Q: One valine in a strand of the target, Gp3, offers both a nonpolar side chain to pack against and a backbone open to hydrogen bonds. A three-helix minibinder is modelled over it.

The target sequence is: MLNTEPLHYAAHTFLAAHEGAHLDHDRAVLIDRCVAHLIDKALVSKREAEVATLQAYGERESRRCNAYVDVSLTTSHTVFIRDARNGMLRVFTVAELIDLVKTPALASVPVPSTRAMLANGLDDAAGTL

The starting binder is: GPPRPLTPAEAYWQRRIQGAAHMILFLLIRDGSDTPLTLAVLAAIHADLKRFNRRVRRGEFRDNRELVRAGRAVRANVARLIRELQRVLDAES

This is the structural model for those sequences.
């Protein structure tokens, strides 16, 4: 049986085929196109397609980032993030992660890449060790 | 002893758990204001990890303590994150 999340696989396949050198201003277009593709390909609701697309997009974006979650250290209350460039390690509590959600980027400023935001947070943590 | 090759199921769940952990960061810092959609994605991630943990409780993956620990920890982290983000959403309404 190959029913182990075919929608997730389809989202990854679409994103892999259509990811380009486009930056953050094209992100919404790519996501919208993937959502439309999934609706057309399968009998799924818009919400189901959105969830699968964002899951796959986030997973793929994270692999392009120089920072990654060290799951061997991560706990129920903390997330450990390691900078692949220099090996620096930073700990974020769930509360700190929620604070990131509460500070949205300005609409008139290009949204920095996930890599840039994580690198800034990693520098702050490294300074206190 | 020397590390053994992962089974296909172990390799699959290692990728899924690592991806789930990375997606926490992406979803929280992405430039978007659709908190209900973010919660829906986190709920889907949480459901995936619950399925993994149910397989663990049935005795699967006993020889891979690191995978079992990671799955439990990331699921618990996601669950707490869902609660805190829901609290933020409720306070803004």
């Amino acid at each position: 049986m190959l029913n182990t999340e075919p929608l997730h696989y389809a989202a990854h396949t679409f994103l892999a085929a259509h990811e380009g050198a486009h930056l953050d201003h094209d992100r919404a277009v790519l996501i919208d196109r993937c959502v439309a593709h999934l609706i057309d390909k399968a009998l799924v609701s818009k919400r189901e397609a959105e969830v699968a697309t964002l899951q796959a997009y986030g997973e793929r974006e994270s692999r392009r980032c120089n920072a990654y979650v060290d799951v061997s250290l991560t706990t129920s209350h903390t997330v450990f993030i390691r900078d692949a460039r220099n090996g620096m390690l930073r700990v974020f509590t769930v509360a700190e992660l929620i604070d990131l959600v509460k500070t949205p980027a300005l609409a008139s400023v290009p949204v920095p890449s996930t890599r840039a935001m994580l690198a800034n947070g990693l520098d702050d943590a490294a300074g206190t060790l | 002893g020397p590390p053994r090759p992962l089974t296909p199921a172990e390799a699959y769940w290692q990728r899924r758990i690592q991806g789930a952990a990375h997606m926490i960061l992406f979803l929280l810092i992405r430039d978007g204001s659709d908190t209900p959609l973010t919660l829906a994605v986190l709920a889907a991630i949480h459901a995936d990890l619950k399925r993994f943990n149910r397989r663990v409780r049935r005795g699967e993956f006993r020889d891979n303590r690191e995978l079992v620990r990671a799955g439990r920890a990331v699921r618990a982290n996601v669950a707490r994150l869902i609660r805190e983000l829901q609290r933020v959403l409720d306070a803004e309404s």

How are its mutants judged?

A: Each is compared with the running best, initially the starting binder. Structures and binding changes alike are computed predictions, not measurements.

Q: Would you keep the H22V+R80F mutant or drop it?

A: Drop it; predicted binding suffers. In the binder's first helix, His22 lies against target Ser62 and Tyr68 and hydrogen-bonds to the backbone of that valine, Val69. In its third, Arg80 bonds to target His77 and touches Val94. Neither new side chain can hydrogen-bond, which may explain why no reliable pose emerges.

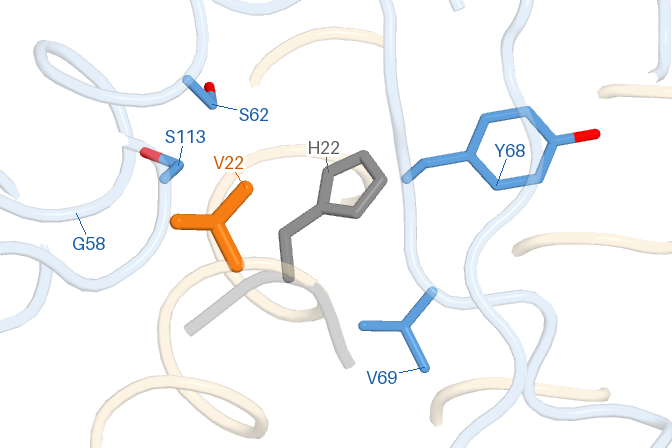
H22V is shown with the old side chain gray, the new one orange, and target residues including Ser62, Tyr68 and Val69 blue. Throughout, dashed lines are the polar contacts of just the one model drawn; only those that persist from model to model count as bonds in the text.

Q: Does L28I+D48E hold the target more tightly?

A: Seemingly not; its predicted grip loosens. Binder Leu28, in the first helix, rests on target Leu97, and binder Asp48, in the second, hydrogen-bonds to target Gln55. Both mutations preserve chemistry, so shape may matter, but the mutant's placement is too uncertain to tell.

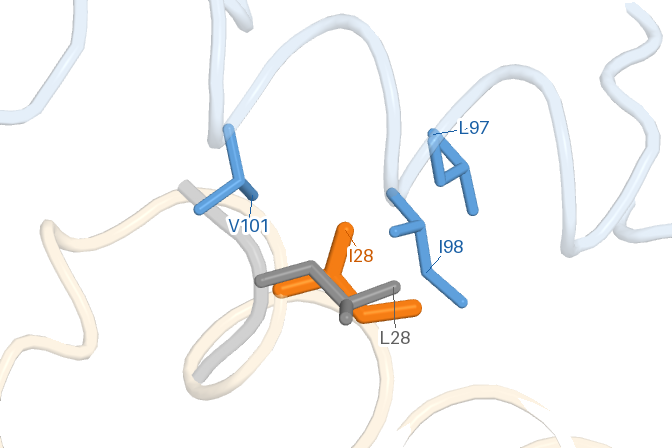
L28I is shown with target Leu97, Ile98 and Val101.

Q: Is F26L favorable or unfavorable for binding?

A: Unfavorable, as modelled. Binder Phe26, in the first helix, spreads across Tyr57, Gly58 and Glu61 of a target helix, whereas leucine reaches only Tyr57. Binder His22 picks up target Glu61 and Cys65, apparently without making up for the broad ring.

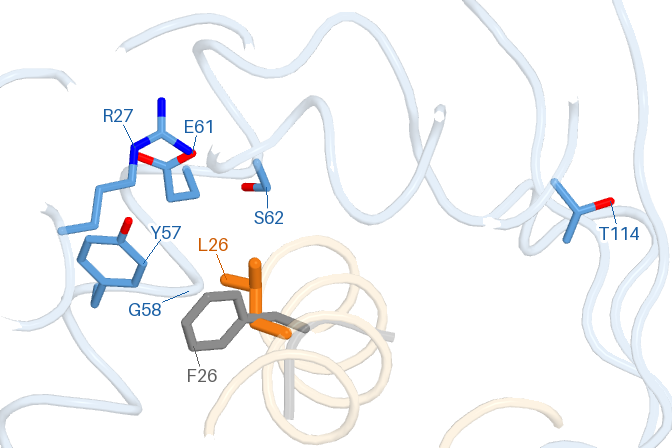
F26L is shown with target Tyr57, Gly58 and Glu61.

Q: What's the binding verdict on L37E?

A: Unfavorable: much weaker predicted binding. Binder Leu37, in the second helix, leans on target Arg47, Glu50 and Leu54. The mutant has no dependable pose, plausibly because a charged group replaces nonpolar bulk.

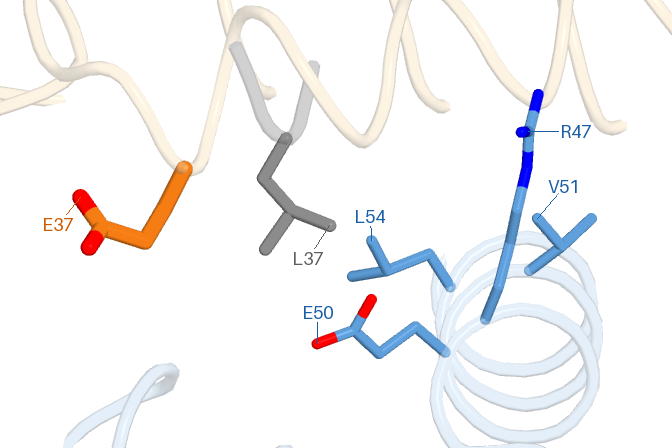
L37E is shown with target Arg47, Glu50, Val51 and Leu54.

Q: Would you keep F26L+L28I?

A: Drop it; computed binding suffers. The original residues cover target Tyr57, Gly58, Glu61 and Leu97, while the new contacts cannot be assigned. Adding isoleucine does not rescue F26L.

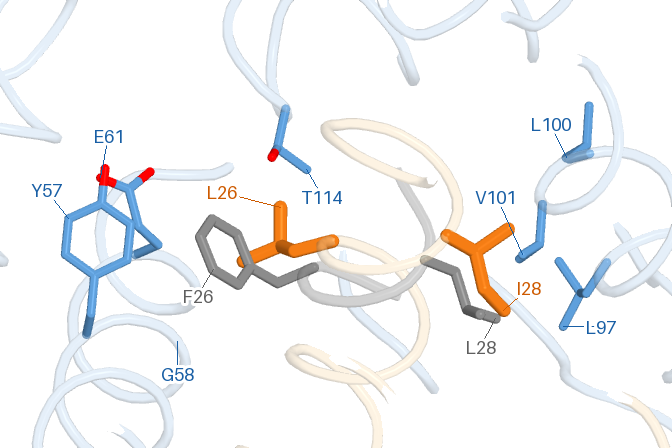
F26L+L28I is shown with target Tyr57, Gly58, Glu61 and Leu97.

Q: Does H22F+N77D hold on more tightly?

A: Seemingly not; its modelled grip loosens. Binder Phe22 meets target Gly58, Glu61 and Ser62 but lacks histidine's bond to Val69. In the binder's third helix, Asn77 bonds to the backbone of target Thr75 and Thr78, a loop that aspartate only grazes. The binder shifts, and its Phe26 leaves target Gly58 and Glu61. Lost hydrogen bonding at either site could contribute.

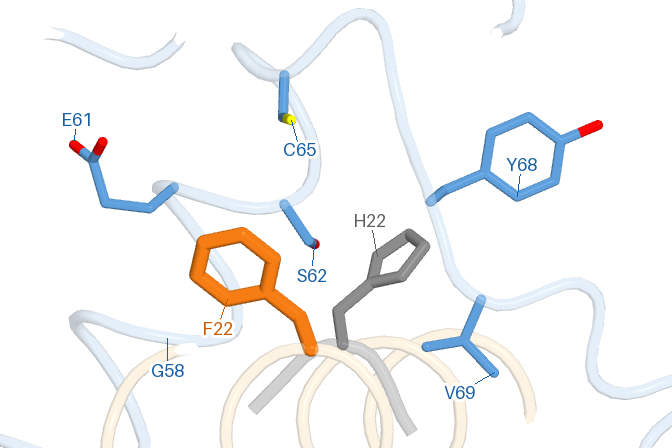
H22F is shown with target Gly58, Glu61, Ser62 and Val69.

Q: Is L28Y favorable or unfavorable?

A: Unfavorable, by prediction. Tyrosine may be too large or polar for leucine's place against target Leu97, though there is no trustworthy pose to confirm that.

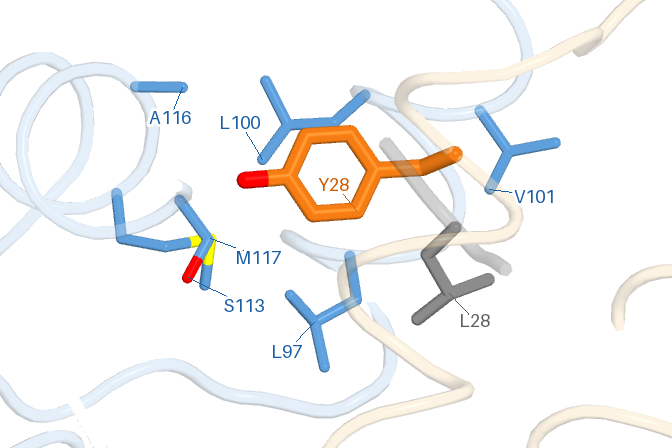
L28Y is shown with target Leu97, Leu100 and Val101.

Q: What's the verdict on H22I+N77R?

A: Unfavorable: far weaker expected binding. Both original side chains bond to target backbone, at Val69 and the Thr75 loop. Isoleucine cannot do so, and arginine is much longer than asparagine. The binder's position is unresolved, and neither mutation can be singled out.

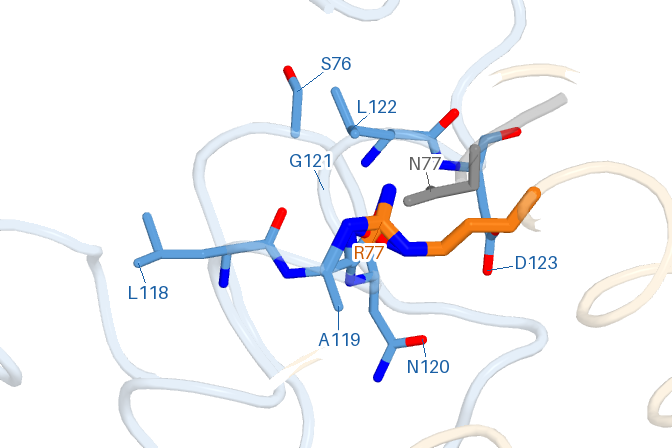
N77R is shown with target Ser76, Leu118 and Leu122.

Q: Keep or drop H22I+D48E?

A: Drop it; predicted binding suffers badly. This alters the binder's hydrogen-bonding partners for target Val69 and Gln55 together. Without a credible bound arrangement, the contacts cannot say which matters more.

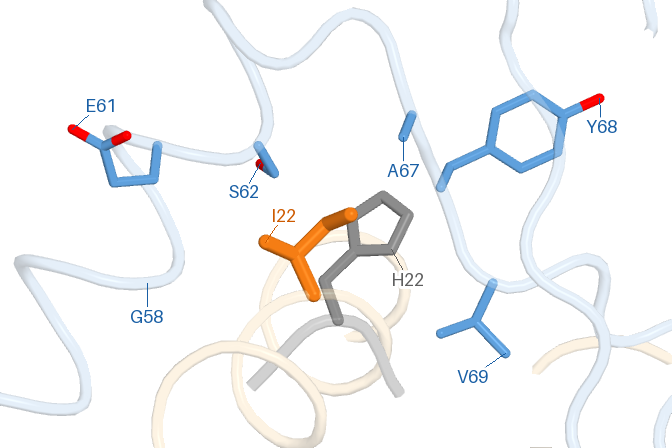
H22I is shown with target Ser62, Tyr68 and Val69.

Q: Does L37A grip more tightly?

A: Seemingly not; its computed grip loosens greatly. Alanine is probably too short to cover target Arg47, Glu50 and Leu54 as leucine does, although its pose is uncertain. Since glutamate also fares badly, the common cause appears to be losing a large nonpolar side chain.

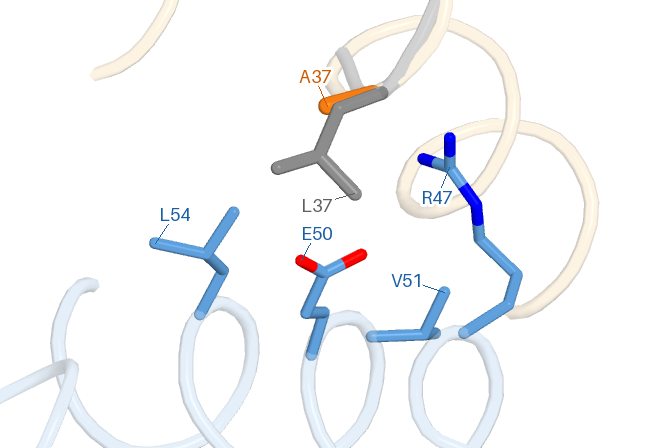
L37A is laid onto the earlier design's pose, with target Arg47, Glu50, Val51 and Leu54.

Q: Is R16N+H22N favorable or unfavorable?

A: Strongly favorable in the prediction, and it becomes the running best. Binder Arg16, in the first helix, forms salt bridges with target Glu5 and Glu59 and touches His8; asparagine meets only target Met1. Binder Asn22 retains target Ser62, Tyr68 and the Val69 backbone bond. A compact amide may fit there more comfortably than a ring, but this pair alone cannot assign credit.

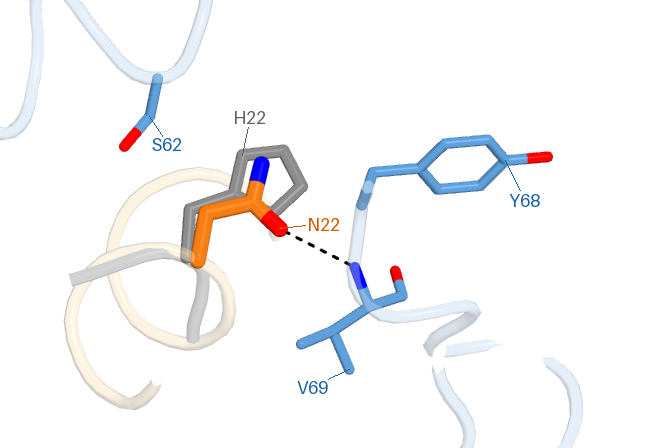
H22N is shown with target Ser62, Tyr68 and Val69.

Q: What's the verdict on N22S+F26I?

A: Unfavorable: much weaker modelled binding. Serine may fall short of the target Val69 backbone that asparagine reaches, and isoleucine may not replace the ring, which here contacts target Leu54, Tyr57, Gly58 and Leu122. No settled pose is available to test either idea.

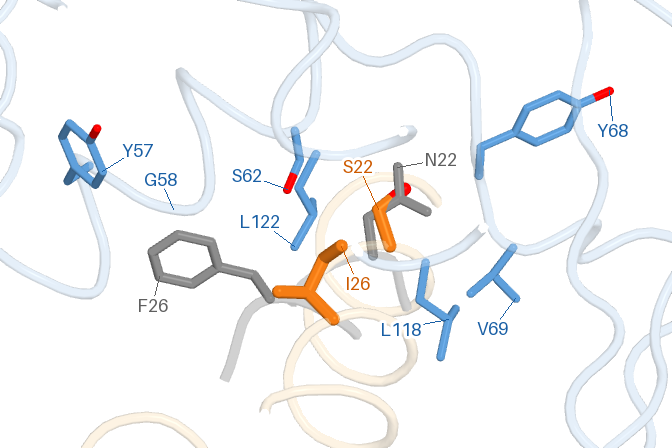
N22S+F26I is laid onto the earlier design's pose, with target Tyr57, Gly58, Ser62 and Val69.

Q: Would you keep N16R or drop it?

A: Keep it; predicted binding improves, making this the running best, with Asn22 retained. The restored arginine trades target Met1 for His8. Binder Met23 gains packing against target Gln55, and binder Asp48 a hydrogen bond to it. The original salt bridges do not reappear, so the benefit may come from reach and better seating.

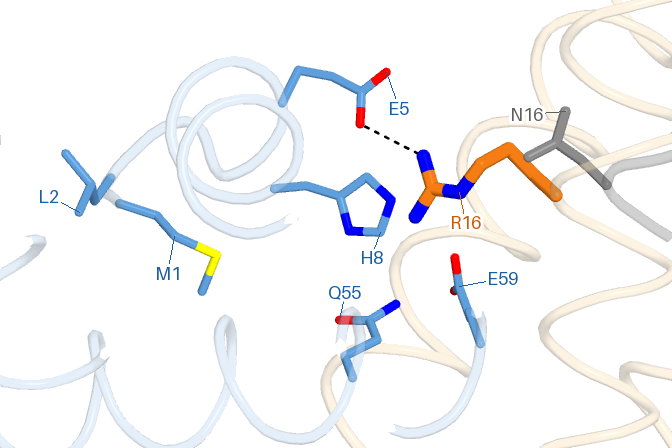
N16R is shown with target Met1, Glu5, His8 and Glu59.

Q: Does R69V+N77L hold the target more tightly?

A: Seemingly not; its expected grip loosens sharply. Binder Arg69, in the third helix, bonds to the backbone of target Val71, Ser72 and Thr74, while valine makes no lasting contact. Binder Leu77 touches target Ser76 and Val79 but forfeits asparagine's bond to Thr75. New packing on target Val71 and a salt bridge to Glu59 apparently cannot replace the bonds to this loop.

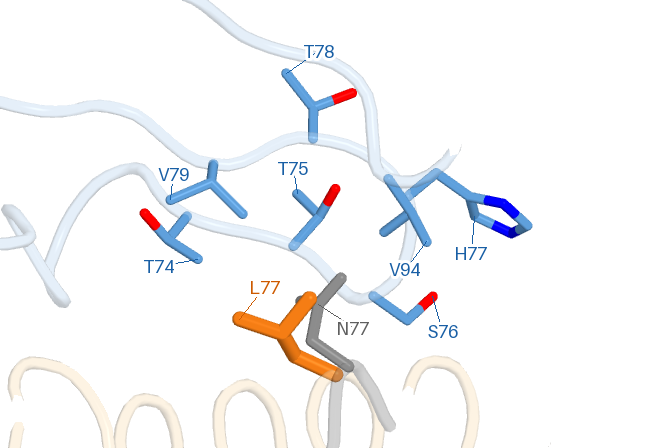
N77L is shown with target Thr75, Ser76, Val79 and Val94.

Q: Is A40S+A76R favorable or unfavorable?

A: Very unfavorable, as computed. Binder Ala40, in the second helix, only brushes target Val51, and serine adds a hydrogen bond to target Arg47. Binder position 76, in the third helix, touches target Ser76 before and after. These contacts don't explain the loss.

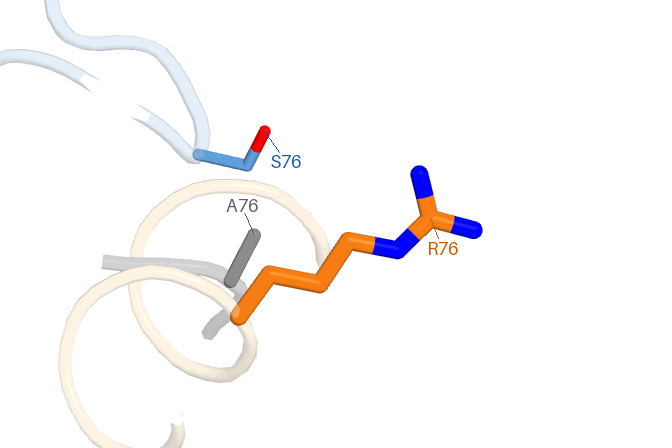
A76R is shown with target Ser76.

Q: What's the verdict on A76R alone?

A: Unfavorable: far weaker predicted binding, even without A40S. Arginine still meets target Ser76, but neighboring binder Asn77 loses target Val79 and Val94, and binder Val41 loses target Gln55. Alanine's small size may let the helix sit snugly against the loop.

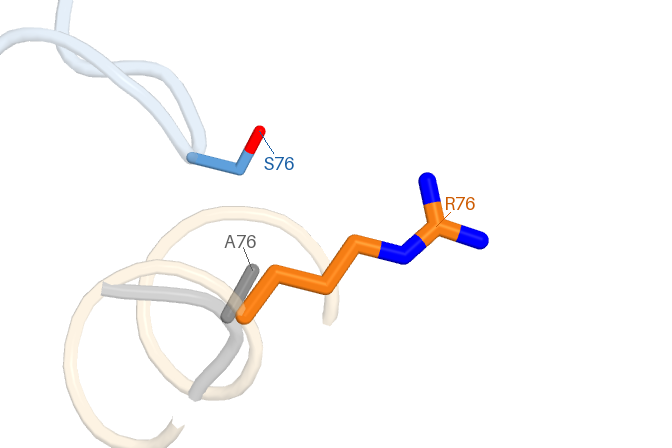
A76R is shown beside target Ser76.

Q: Would you keep Q18N?

A: Drop it; modelled binding suffers greatly. Binder Gln18, in the first helix, bonds to the target Val69 backbone and lies against Val71. Asparagine loses the bond and scarcely reaches Val71, and some packing on target Gln55 and Val79 goes too. The amide is the same but the chain is one carbon shorter, which points to reach.

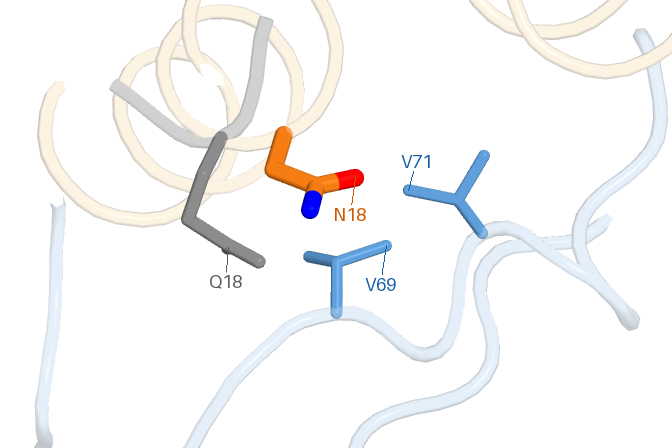
Q18N is shown with target Val69 and Val71.

Q: Does E84L hold on more tightly?

A: Seemingly not; its predicted grip stays similar, and the running best keeps Glu84. This third-helix glutamate already rests on target Ile98. Leucine adds target Val94 and Ala95, but the extra nonpolar contact brings no evident benefit.

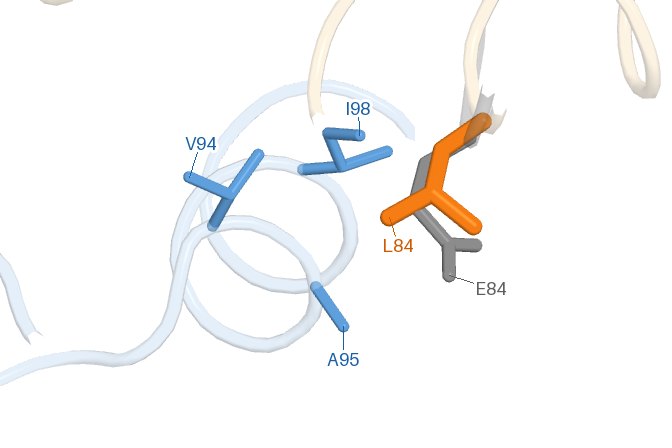
E84L is shown with target Val94, Ala95 and Ile98.

Q: Is L37E+R69Y favorable or unfavorable?

A: Strongly unfavorable, by prediction. Binder Glu37 gives up leucine's packing against target Arg47 and Leu54 and sits near the similarly negative Glu50. Binder Tyr69 touches target Ser72 and keeps the Thr74 backbone bond, but loses those to Val71 and Ser72, and the binder shifts. L37E is damaging alone in the starting binder, so tyrosine's share is unclear.

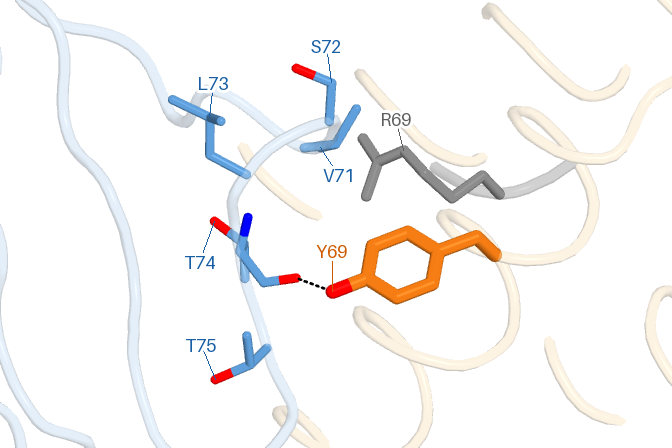
R69Y is shown with target Val71, Ser72 and Thr74.

Q: Which design is best overall?

A: The one left by R16N+H22N followed by N16R. It differs from the start only by H22N, so that mutation accounts for its far better predicted binding.

Its sequence is: GPPRPLTPAEAYWQRRIQGAANMILFLLIRDGSDTPLTLAVLAAIHADLKRFNRRVRRGEFRDNRELVRAGRAVRANVARLIRELQRVLDAES

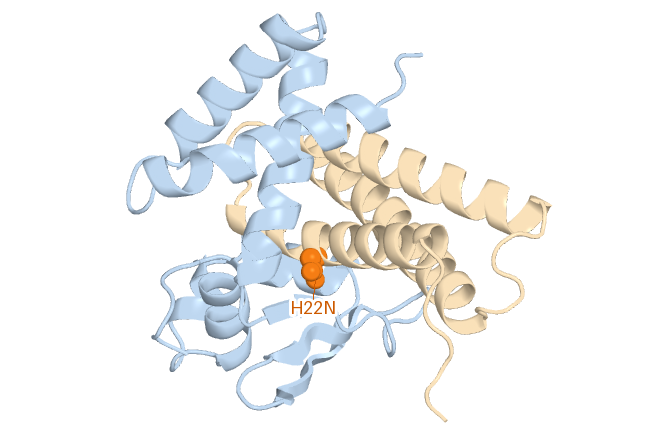
The whole complex shows the target in pale blue and the binder in pale orange, with the H22N side chain as orange spheres.

Q: What does this target want from a binder?

A: The predictions favor polar side chains of suitable length along the target's exposed backbone: binder Gln18 and Asn22 at target Val69, and probably binder Arg69 and Asn77 along the following loop, though those two change only alongside other mutations.

Against the target's helices, they favor nonpolar bulk: binder Phe26 over target Tyr57 and Gly58, binder Leu28 at target Leu97, and binder Leu37 at target Leu54. They also prefer arginine to asparagine at binder position 16, and small alanine to arginine at 76, while 84 accepts glutamate or leucine.

They argue against shortening the binder's Gln18, removing its Phe26 ring, putting tyrosine at 28, and shrinking Leu37 or making it acidic.